# Shaping a helical minibinder for a Gallionellaceae anti-sigma factor

The target is an anti-sigma factor from unclassified Gallionellaceae, possibly a single domain of it: MPGRRPTRRGENQLIRIENDRLLISGPLTLETIGEIAATPLCAEQPVRVIDLGEVEKVDSAAVALLLHWLRQVAQKECKLTFANVPKELHSLAALYDVADILALSANEKA

The starting design is a 63-residue minibinder: SERARILAELRAGSADIYDRLIRKIEREAREDGDPEAEEKKAGVRRRRDRVLRAYDRMIRRAA

Predicted structure:
Amino acid sequence: MPGRRPTRRGENQLIRIENDRLLISGPLTLETIGEIAATPLCAEQPVRVIDLGEVEKVDSAAVALLLHWLRQVAQKECKLTFANVPKELHSLAALYDVADILALSANEKA
Amino acid sequence: SERARILAELRAGSADIYDRLIRKIEREAREDGDPEAEEKKAGVRRRRDRVLRAYDRMIRRAA
Repeated sequence: MPGRRPTRRGENQLIRIENDRLLISGPLTLETIGEIAATPLCAEQPVRVIDLGEVEKVDSAAVALLLHWLRQVAQKECKLTFANVPKELHSLAALYDVADILALSANEKA
Repeated sequence: SERARILAELRAGSADIYDRLIRKIEREAREDGDPEAEEKKAGVRRRRDRVLRAYDRMIRRAA
């Protein structure tokens, strides 16, 4: 039912931070990207791993976000690893010819 | 605002991703032939433009 009022309890449903690990759940899409991208990676305990294992849906905005985060951490001499990357996101990265930039092959060796 | 600045950066990154795909389609058509290449590029441009307009709306709301 598209007319049901959505319950805004979901900040924890989209994003959790556990030590140096940022866990993303649910949709990682154009509709959710702004909230997720605003997450500070270099807070008191820096994020080192983006865990995508509970991501349920992706589009091209997900690819843009991962590239954005890599650029941010490169400026700060920090390192960021993407873990549990969904197959659909691998396919989009290959489609857009950015799989090497995202270091997705390095992910396979971790 | 900070949200608007981040969205503008994501908008630029999204445009680049689609432009990379357009260039890939063109390269492959030159190398191997593809009678659908112009139609494919046009479809990618329409999708890119739709996505960029969505970012523009989000940026205006965040401003």

The site is mostly helical. It includes one stretch of the target from Leu30 to Ala38, another from Ser60 to Arg71, and a third around Leu95 and Tyr96. Helix 1 of the binder lies across the site, while helix 2 rests against the target's Leu30.

All structures and binding effects described here are computed, not measured. Each variant is built from the best design so far, called the parent, and compared with it. Replacements are always in the binder.

## The middle of helix 1 and the Leu30 patch

Our model estimates that Leu10→Thr greatly diminishes binding. In the parent, Leu10 sits against the target's Ile33, Leu65 and His68, whereas the variant has no reliable bound arrangement. Threonine is shorter, more polar and less comfortable in a helix, so it probably cannot fill this largely hydrophobic space.

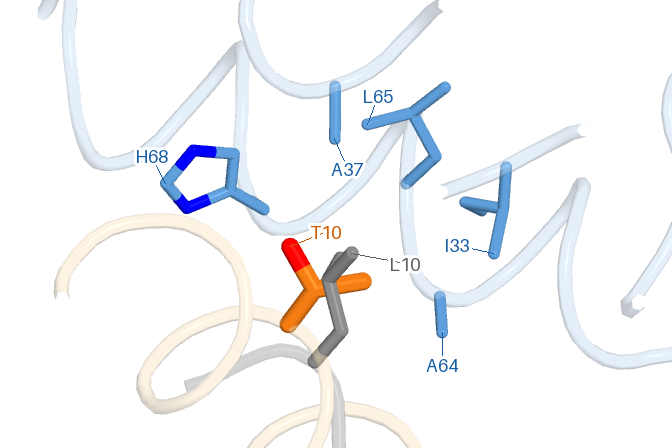
Leu10→Thr near the target's Ile33, Leu65 and His68, with the old side chain gray, the new one orange and target residues blue. These views use one predicted model apiece and draw its polar contacts as dashes; only those that persist from model to model count as bonds in the text.

The Arg20→Phe/Leu21→Arg/Lys24→Arg mutant is expected to bind far less avidly than the parent. Arg20 originally lies against the target's Val98 and Leu21 against Leu95 and Tyr96, while Lys24 grazes Ala94 and Leu95. The variant cannot be placed with confidence. A charge at the hydrophobic contact of position 21 is a plausible cause, but the three effects cannot be separated.

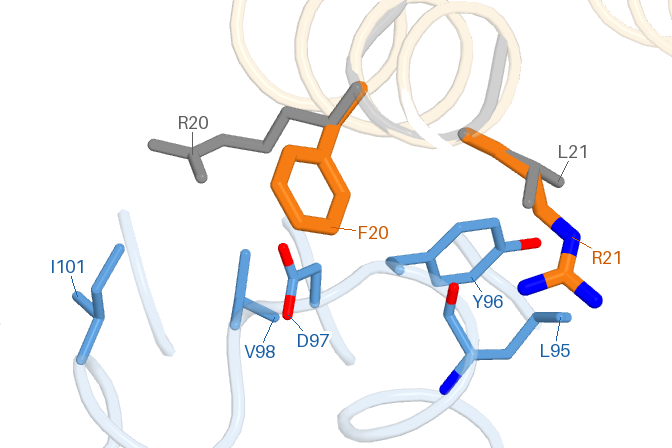
Leu21→Arg and Arg20→Phe, laid onto the parent's pose, near the target's Leu95, Tyr96 and Val98.

Against the parent, Ala54→Arg roughly ties on predicted binding. This helix 2 position keeps its contact with the target's Leu30 and gains a salt bridge to Glu31. Ion pairs at the edge of an interface compete with water, which may explain the lack of benefit. Alanine stays.

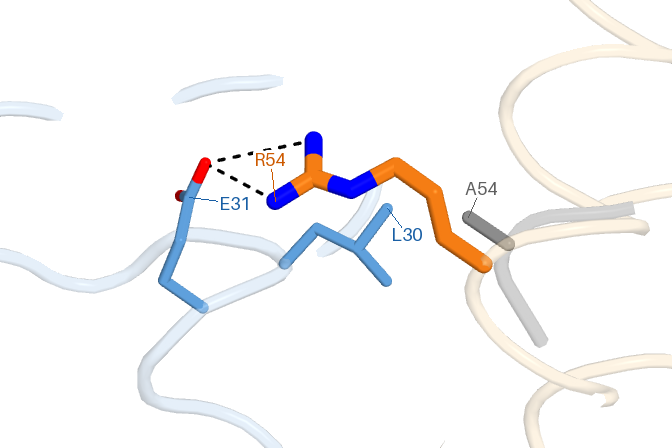
Ala54→Arg beside the target's Leu30 and Glu31.

The binder bearing Tyr18→Asn is predicted to stick to the target better than the parent. Tyr18 hydrogen-bonds to the target's Ser60 and presses against both Ser60 and Tyr96, whereas Asn18 only brushes Tyr96. These lost contacts do not explain a gain, although the tyrosine may fit awkwardly beside Ser60. This variant becomes the parent.

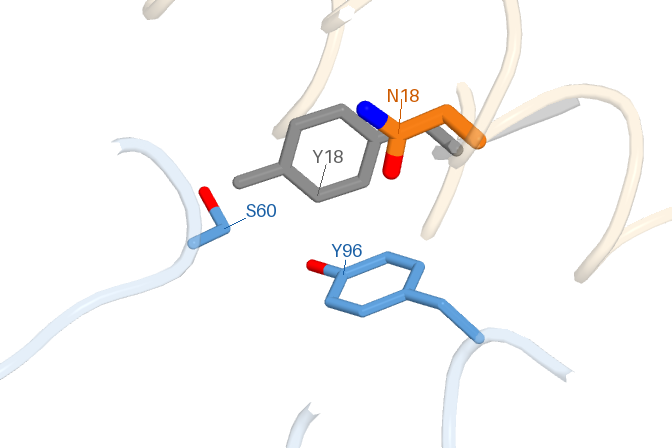
Tyr18→Asn near the target's Ser60 and Tyr96.

Our model estimates that Leu21→His/Arg53→Glu/Tyr55→Phe sharply reduces binding. His21 still meets the target's Leu95 and Tyr96, Phe55 still meets Leu30 and Ile33, and position 53 has no lasting contact with the target before or after. The binder's Ile17 even gains contacts with Ala64 and Leu67. The contacts therefore leave the loss unexplained, though polar histidine may suit its hydrophobic neighbors less well than leucine.

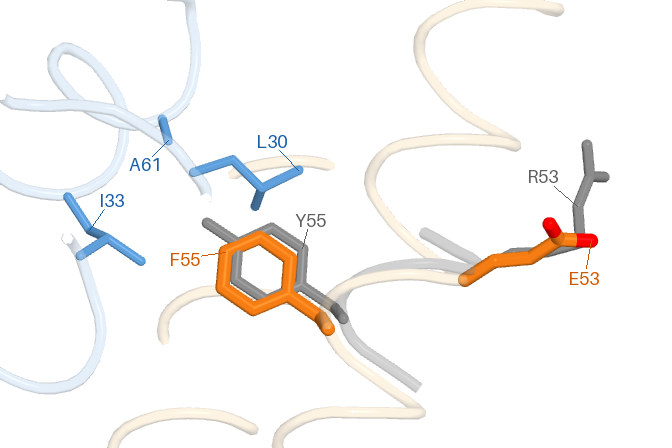
Tyr55→Phe and Arg53→Glu, with the target's Leu30, Ile33 and Ala61.

## His68 and the edges of the site

The Glu9→Arg mutant should, by prediction, bind less avidly than the parent. Glu9 lies against the target's His68 and forms a hydrogen bond with it, while Arg9 makes only glancing contact. A carboxylate can accept a hydrogen bond from histidine and arginine cannot, so the loss probably reflects a broken polar pairing.

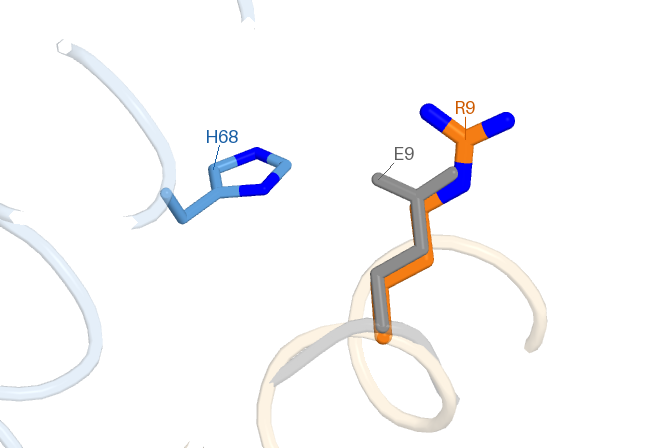
Glu9→Arg beside the target's His68.

Against the current parent, which carries Asn18, Ala54→Arg again ties on computed binding. The contact with the target's Leu30 persists and the salt bridge to Glu31 reappears. The extra ion pair thus seems dispensable in both backgrounds, and it is not retained.

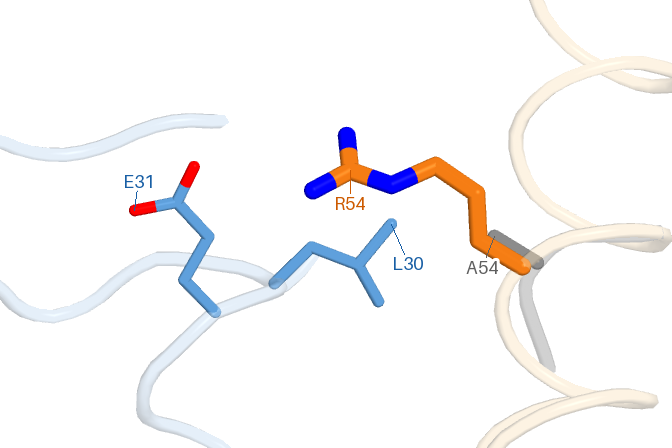
Ala54→Arg in the Asn18 background, with the target's Leu30 and Glu31.

The binder bearing Glu9→Ser/Leu10→Ile/Ile17→Tyr is predicted to hold the target much more weakly than the parent. Ser9 loses the hydrogen bond to the target's His68, and Ile10 trades Leu65 for Ala64. Tyr17 keeps isoleucine's contacts with Val63 and Tyr96, adds Ala64 and Leu67, and hydrogen-bonds to the backbone of Ser60. Meanwhile, the binder's Leu21 loses touch with Leu95. The new contacts apparently fail to offset the disruption, though no single replacement can be blamed.

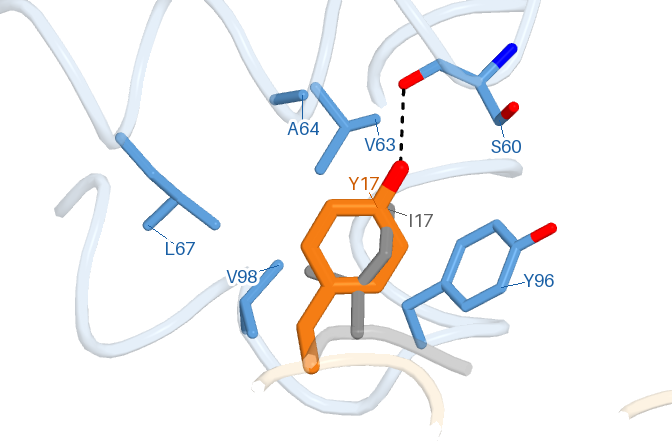
Ile17→Tyr among the target's Ser60, Val63, Ala64, Leu67 and Tyr96.

Our model estimates that Arg3→Glu diminishes binding. Near the start of helix 1, Arg3 lightly touches the target's Gly34 and Glu35, whereas Glu3 makes no persistent contact. The replacement brings a negative charge toward an acidic residue, so electrostatics may matter here even without close packing.

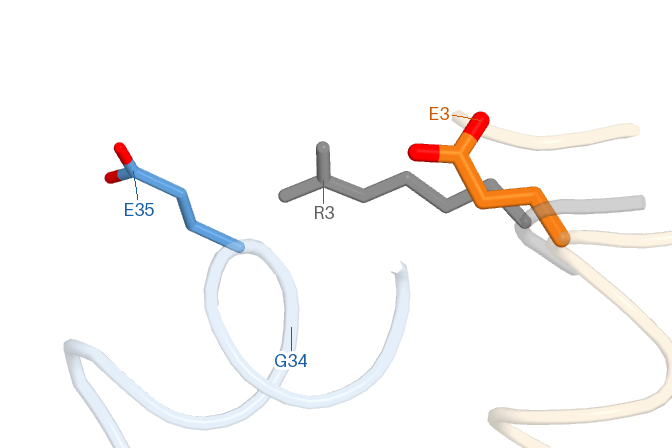
Arg3→Glu near the target's Gly34 and Glu35.

## Helix 1 from the Ala37 patch to Tyr96

The Ser14→His mutant is expected to bind more avidly than the parent. Ser14 scarcely reaches the target's Ala64. His14 lies against Ser60, Ala61 and Ala64 and forms a hydrogen bond with Ser60. These small target residues appear to leave room for a ring that both covers them and supplies a polar partner. His14 joins Asn18 in the new parent.

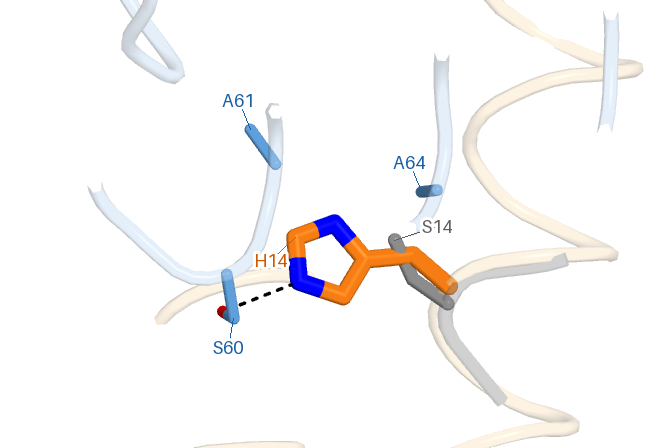
Ser14→His beside the target's Ser60, Ala61 and Ala64.

Against this parent, Ile6→Phe/Glu9→Asp/Tyr55→Lys loses heavily on predicted binding. The original residues contact three parts of the target: Ile6 meets Ala37 and Ala38, Glu9 meets His68, and Tyr55 meets Leu30. No dependable pose emerges for the variant. Added bulk at position 6, shorter reach at 9 and a charge at 55 could each contribute.

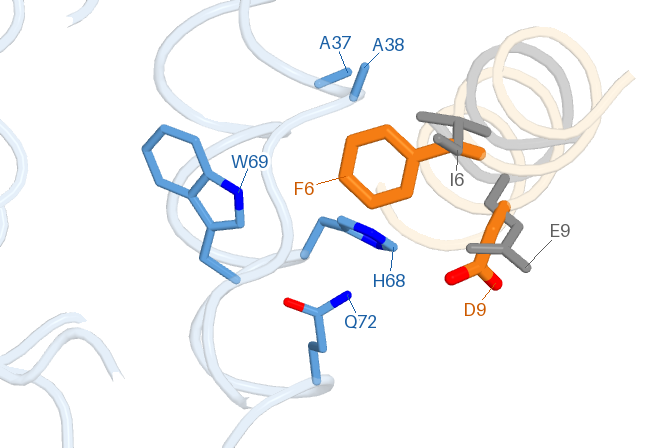
Ile6→Phe and Glu9→Asp near the target's Ala37, Ala38 and His68.

The binder bearing Arg3→Phe/Ile17→Val/Asn18→Asp is modelled as sticking far worse than the parent. It also docks differently. Position 3 moves from the target's Gly34 to Leu30 and Ala61, and position 17 leaves Val63 and Tyr96 for Arg71 and Gln75. Asn18 hydrogen-bonds to Tyr96 in this parent, but Asp18 has no stable partner on the target. The shift suggests that the three replacements together undermine the original fit.

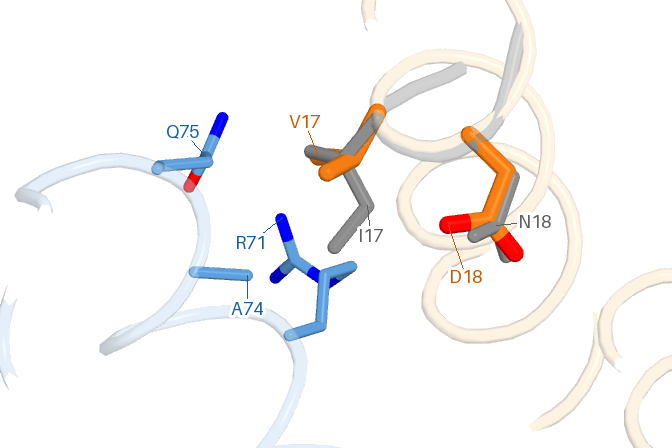
Ile17→Val and Asn18→Asp, with the old binder laid onto the new pose, near the target's Arg71, Ala74 and Gln75.

Our model estimates that Ile6→Arg leaves binding essentially unchanged. Arginine keeps the contacts with the target's Ala37 and Ala38, although the binder's Ala54 loses its contact with Leu30. The hydrocarbon stem of arginine can probably stand in for isoleucine while its charge remains in water. The parent keeps Ile6.

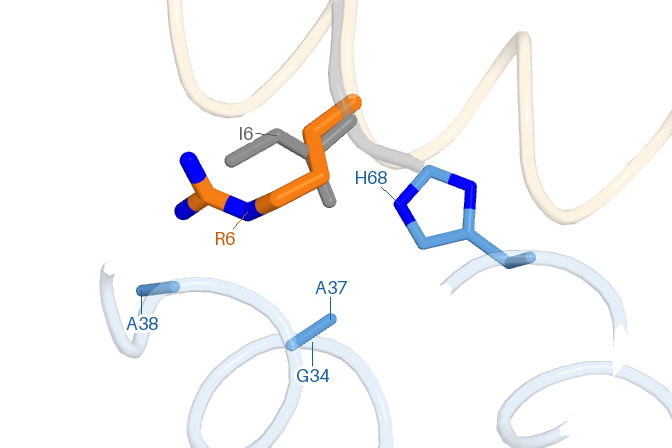
Ile6→Arg beside the target's Ala37 and Ala38.

The Glu9→Arg/His14→Phe/Lys24→Pro mutant is expected to bind much less avidly than the parent. Its placement is too uncertain to assign contacts. Arg9 is already unfavorable alone, and phenylalanine cannot reproduce the hydrogen bond from His14 to the target's Ser60. Lys24 only skims Ala94, Leu95 and Asp97, but proline there could distort helix 1.

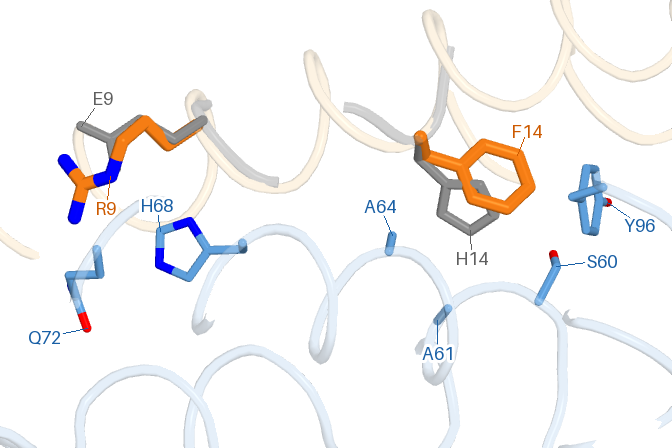
His14→Phe and Glu9→Arg, laid onto the parent's pose, near the target's Ser60, Ala64 and His68.

Against the parent, His14→Tyr/Ile17→Val/Leu21→Gly loses by a wide margin on computed binding. No convincing complex results. Tyrosine alters the ring that fits beside the target's Ser60, valine shortens the side chain facing Val63 and Tyr96, and glycine removes the one facing Leu95 and Tyr96. Together they probably erode much of the packing along this face.

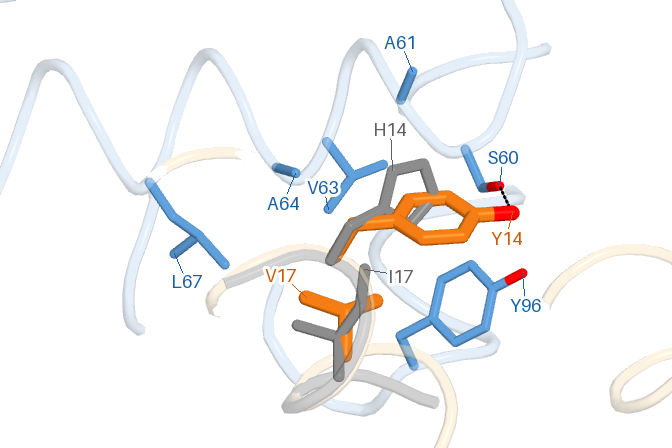
His14→Tyr and Ile17→Val near the target's Ser60, Val63 and Tyr96.

The binder bearing Ile6→Leu/Leu7→Pro/Glu9→Arg is predicted to stick far worse than the parent. Again the pose is unresolved. Exchanging isoleucine for leucine opposite the target's Ala37 and Ala38 is chemically mild, but Arg9 repeats the unfavorable change at His68. Leu7 hardly contacts Gly34, so any harm from proline more likely comes from breaking the helix's backbone hydrogen bonding.

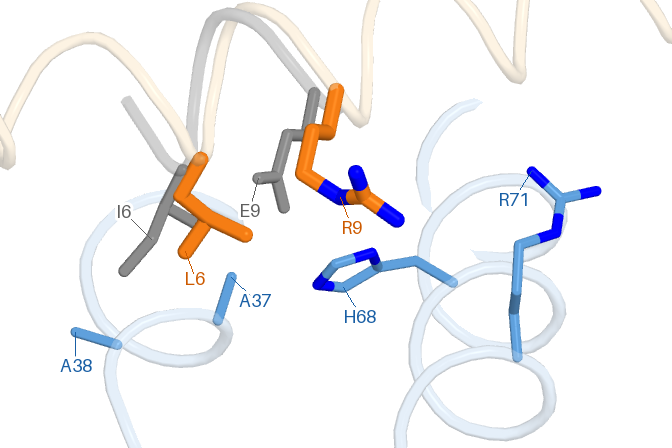
Ile6→Leu and Glu9→Arg near the target's Ala37, Ala38 and His68.

Our model estimates that Arg3→Thr/Ile17→Tyr/Asn18→Phe strongly diminishes binding. The binder shifts on the target: position 3 moves from Gly34 to Leu30, and position 17 from Val63 and Tyr96 to Arg71 and Gln75. Phe18 lacks asparagine's hydrogen bond to Tyr96 and finds no steady contact. Both variants that change positions 3, 17 and 18 together thus relocate, without revealing which position is responsible.

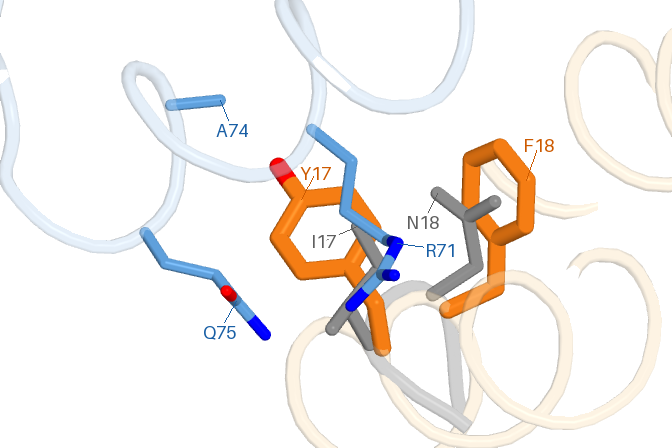
Ile17→Tyr and Asn18→Phe, with the old binder laid onto the new pose, near the target's Arg71, Ala74 and Gln75.

## Helix 2 and the Tyr96 region

The Val44→Ala mutant is expected to bind about as avidly as the parent. Neither side chain at this helix 2 position consistently reaches the target, which fits the neutral result. Elsewhere, the binder's Lys24 gains a hydrogen bond to the backbone of Leu95, and Asn18 loses its bond to Tyr96. Valine is kept.

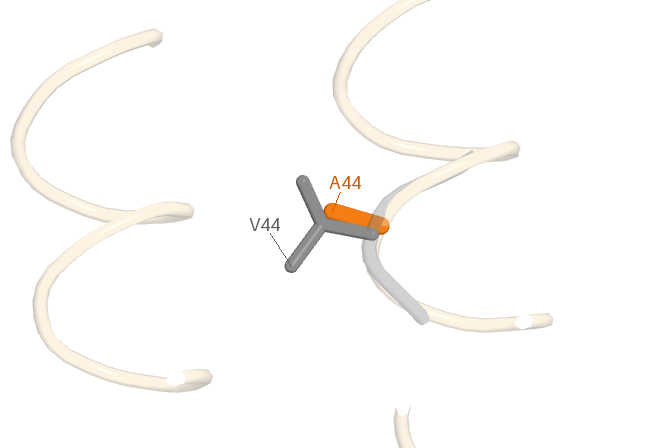
Val44→Ala, with no target residue close enough to be drawn.

Against the parent, Asn18→Phe/Arg47→Glu/Asp49→Ala wins on predicted binding. Phe18 replaces a hydrogen bond to the target's Tyr96 with packing against it. Positions 47 and 49, on helix 2, make no sustained target contact before or after. The binder's Arg20 gains a hydrogen bond to the backbone of Tyr96 and contacts with Asp97 and Val98, while Arg3 loses its contact with Gly34.

Aromatic packing may help, but the helix 2 replacements could also act through charge or helix stability, so none earns the credit alone. Phe18 also occurs in an earlier, much poorer variant, suggesting that its value depends on context. All three replacements are carried forward.

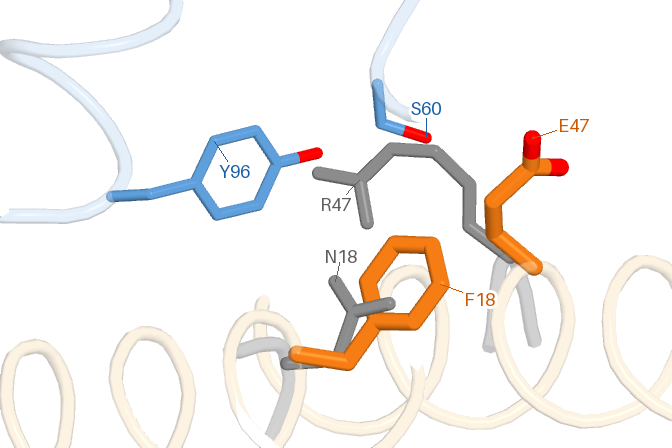
Asn18→Phe and Arg47→Glu, with the target's Ser60 and Tyr96.

## What the target asks of a binder

This last variant is the best design overall, with a confidently modelled interface and far better predicted binding than the starting design. Its net replacements are Ser14→His/Tyr18→Phe/Arg47→Glu/Asp49→Ala.

Its sequence is: SERARILAELRAGHADIFDRLIRKIEREAREDGDPEAEEKKAGVRRERARVLRAYDRMIRRAA

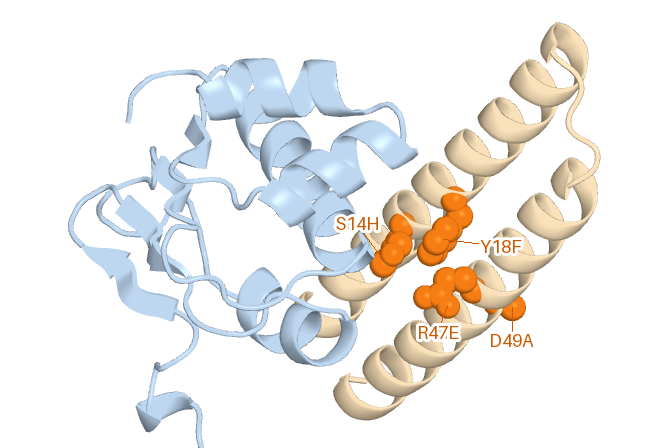
The final complex, with the target pale blue, the binder pale orange and side chains that differ from the start as orange spheres.

The predictions favor a helix presenting a row of hydrophobic side chains: Leu10 against the target's Ile33, Leu65 and His68, Ile17 against Val63 and Tyr96, and Leu21 against Leu95 and Tyr96. Only Leu10 is tested alone, but every variant altering any of the three fares much worse. Beside this row, they favor glutamate at position 9 for His68 and histidine at 14 for Ser60 and its neighboring alanines. At 18, asparagine improves on tyrosine, and phenylalanine suits the final combination.

In the final model, the binder's Arg20 and Lys24 hydrogen-bond to the target backbone from Leu95 to Asp97, while Val51, Ala54 and Tyr55 cover Leu30. Positions 6 and 54 tolerate arginine without gaining from it.

The predictions argue against threonine at position 10, arginine at 9, and glutamate at 3, near the target's Glu35. With less certainty, since the evidence comes from combined replacements, they also discourage proline in helix 1, resizing Ile17, and making position 21 polar or removing its side chain.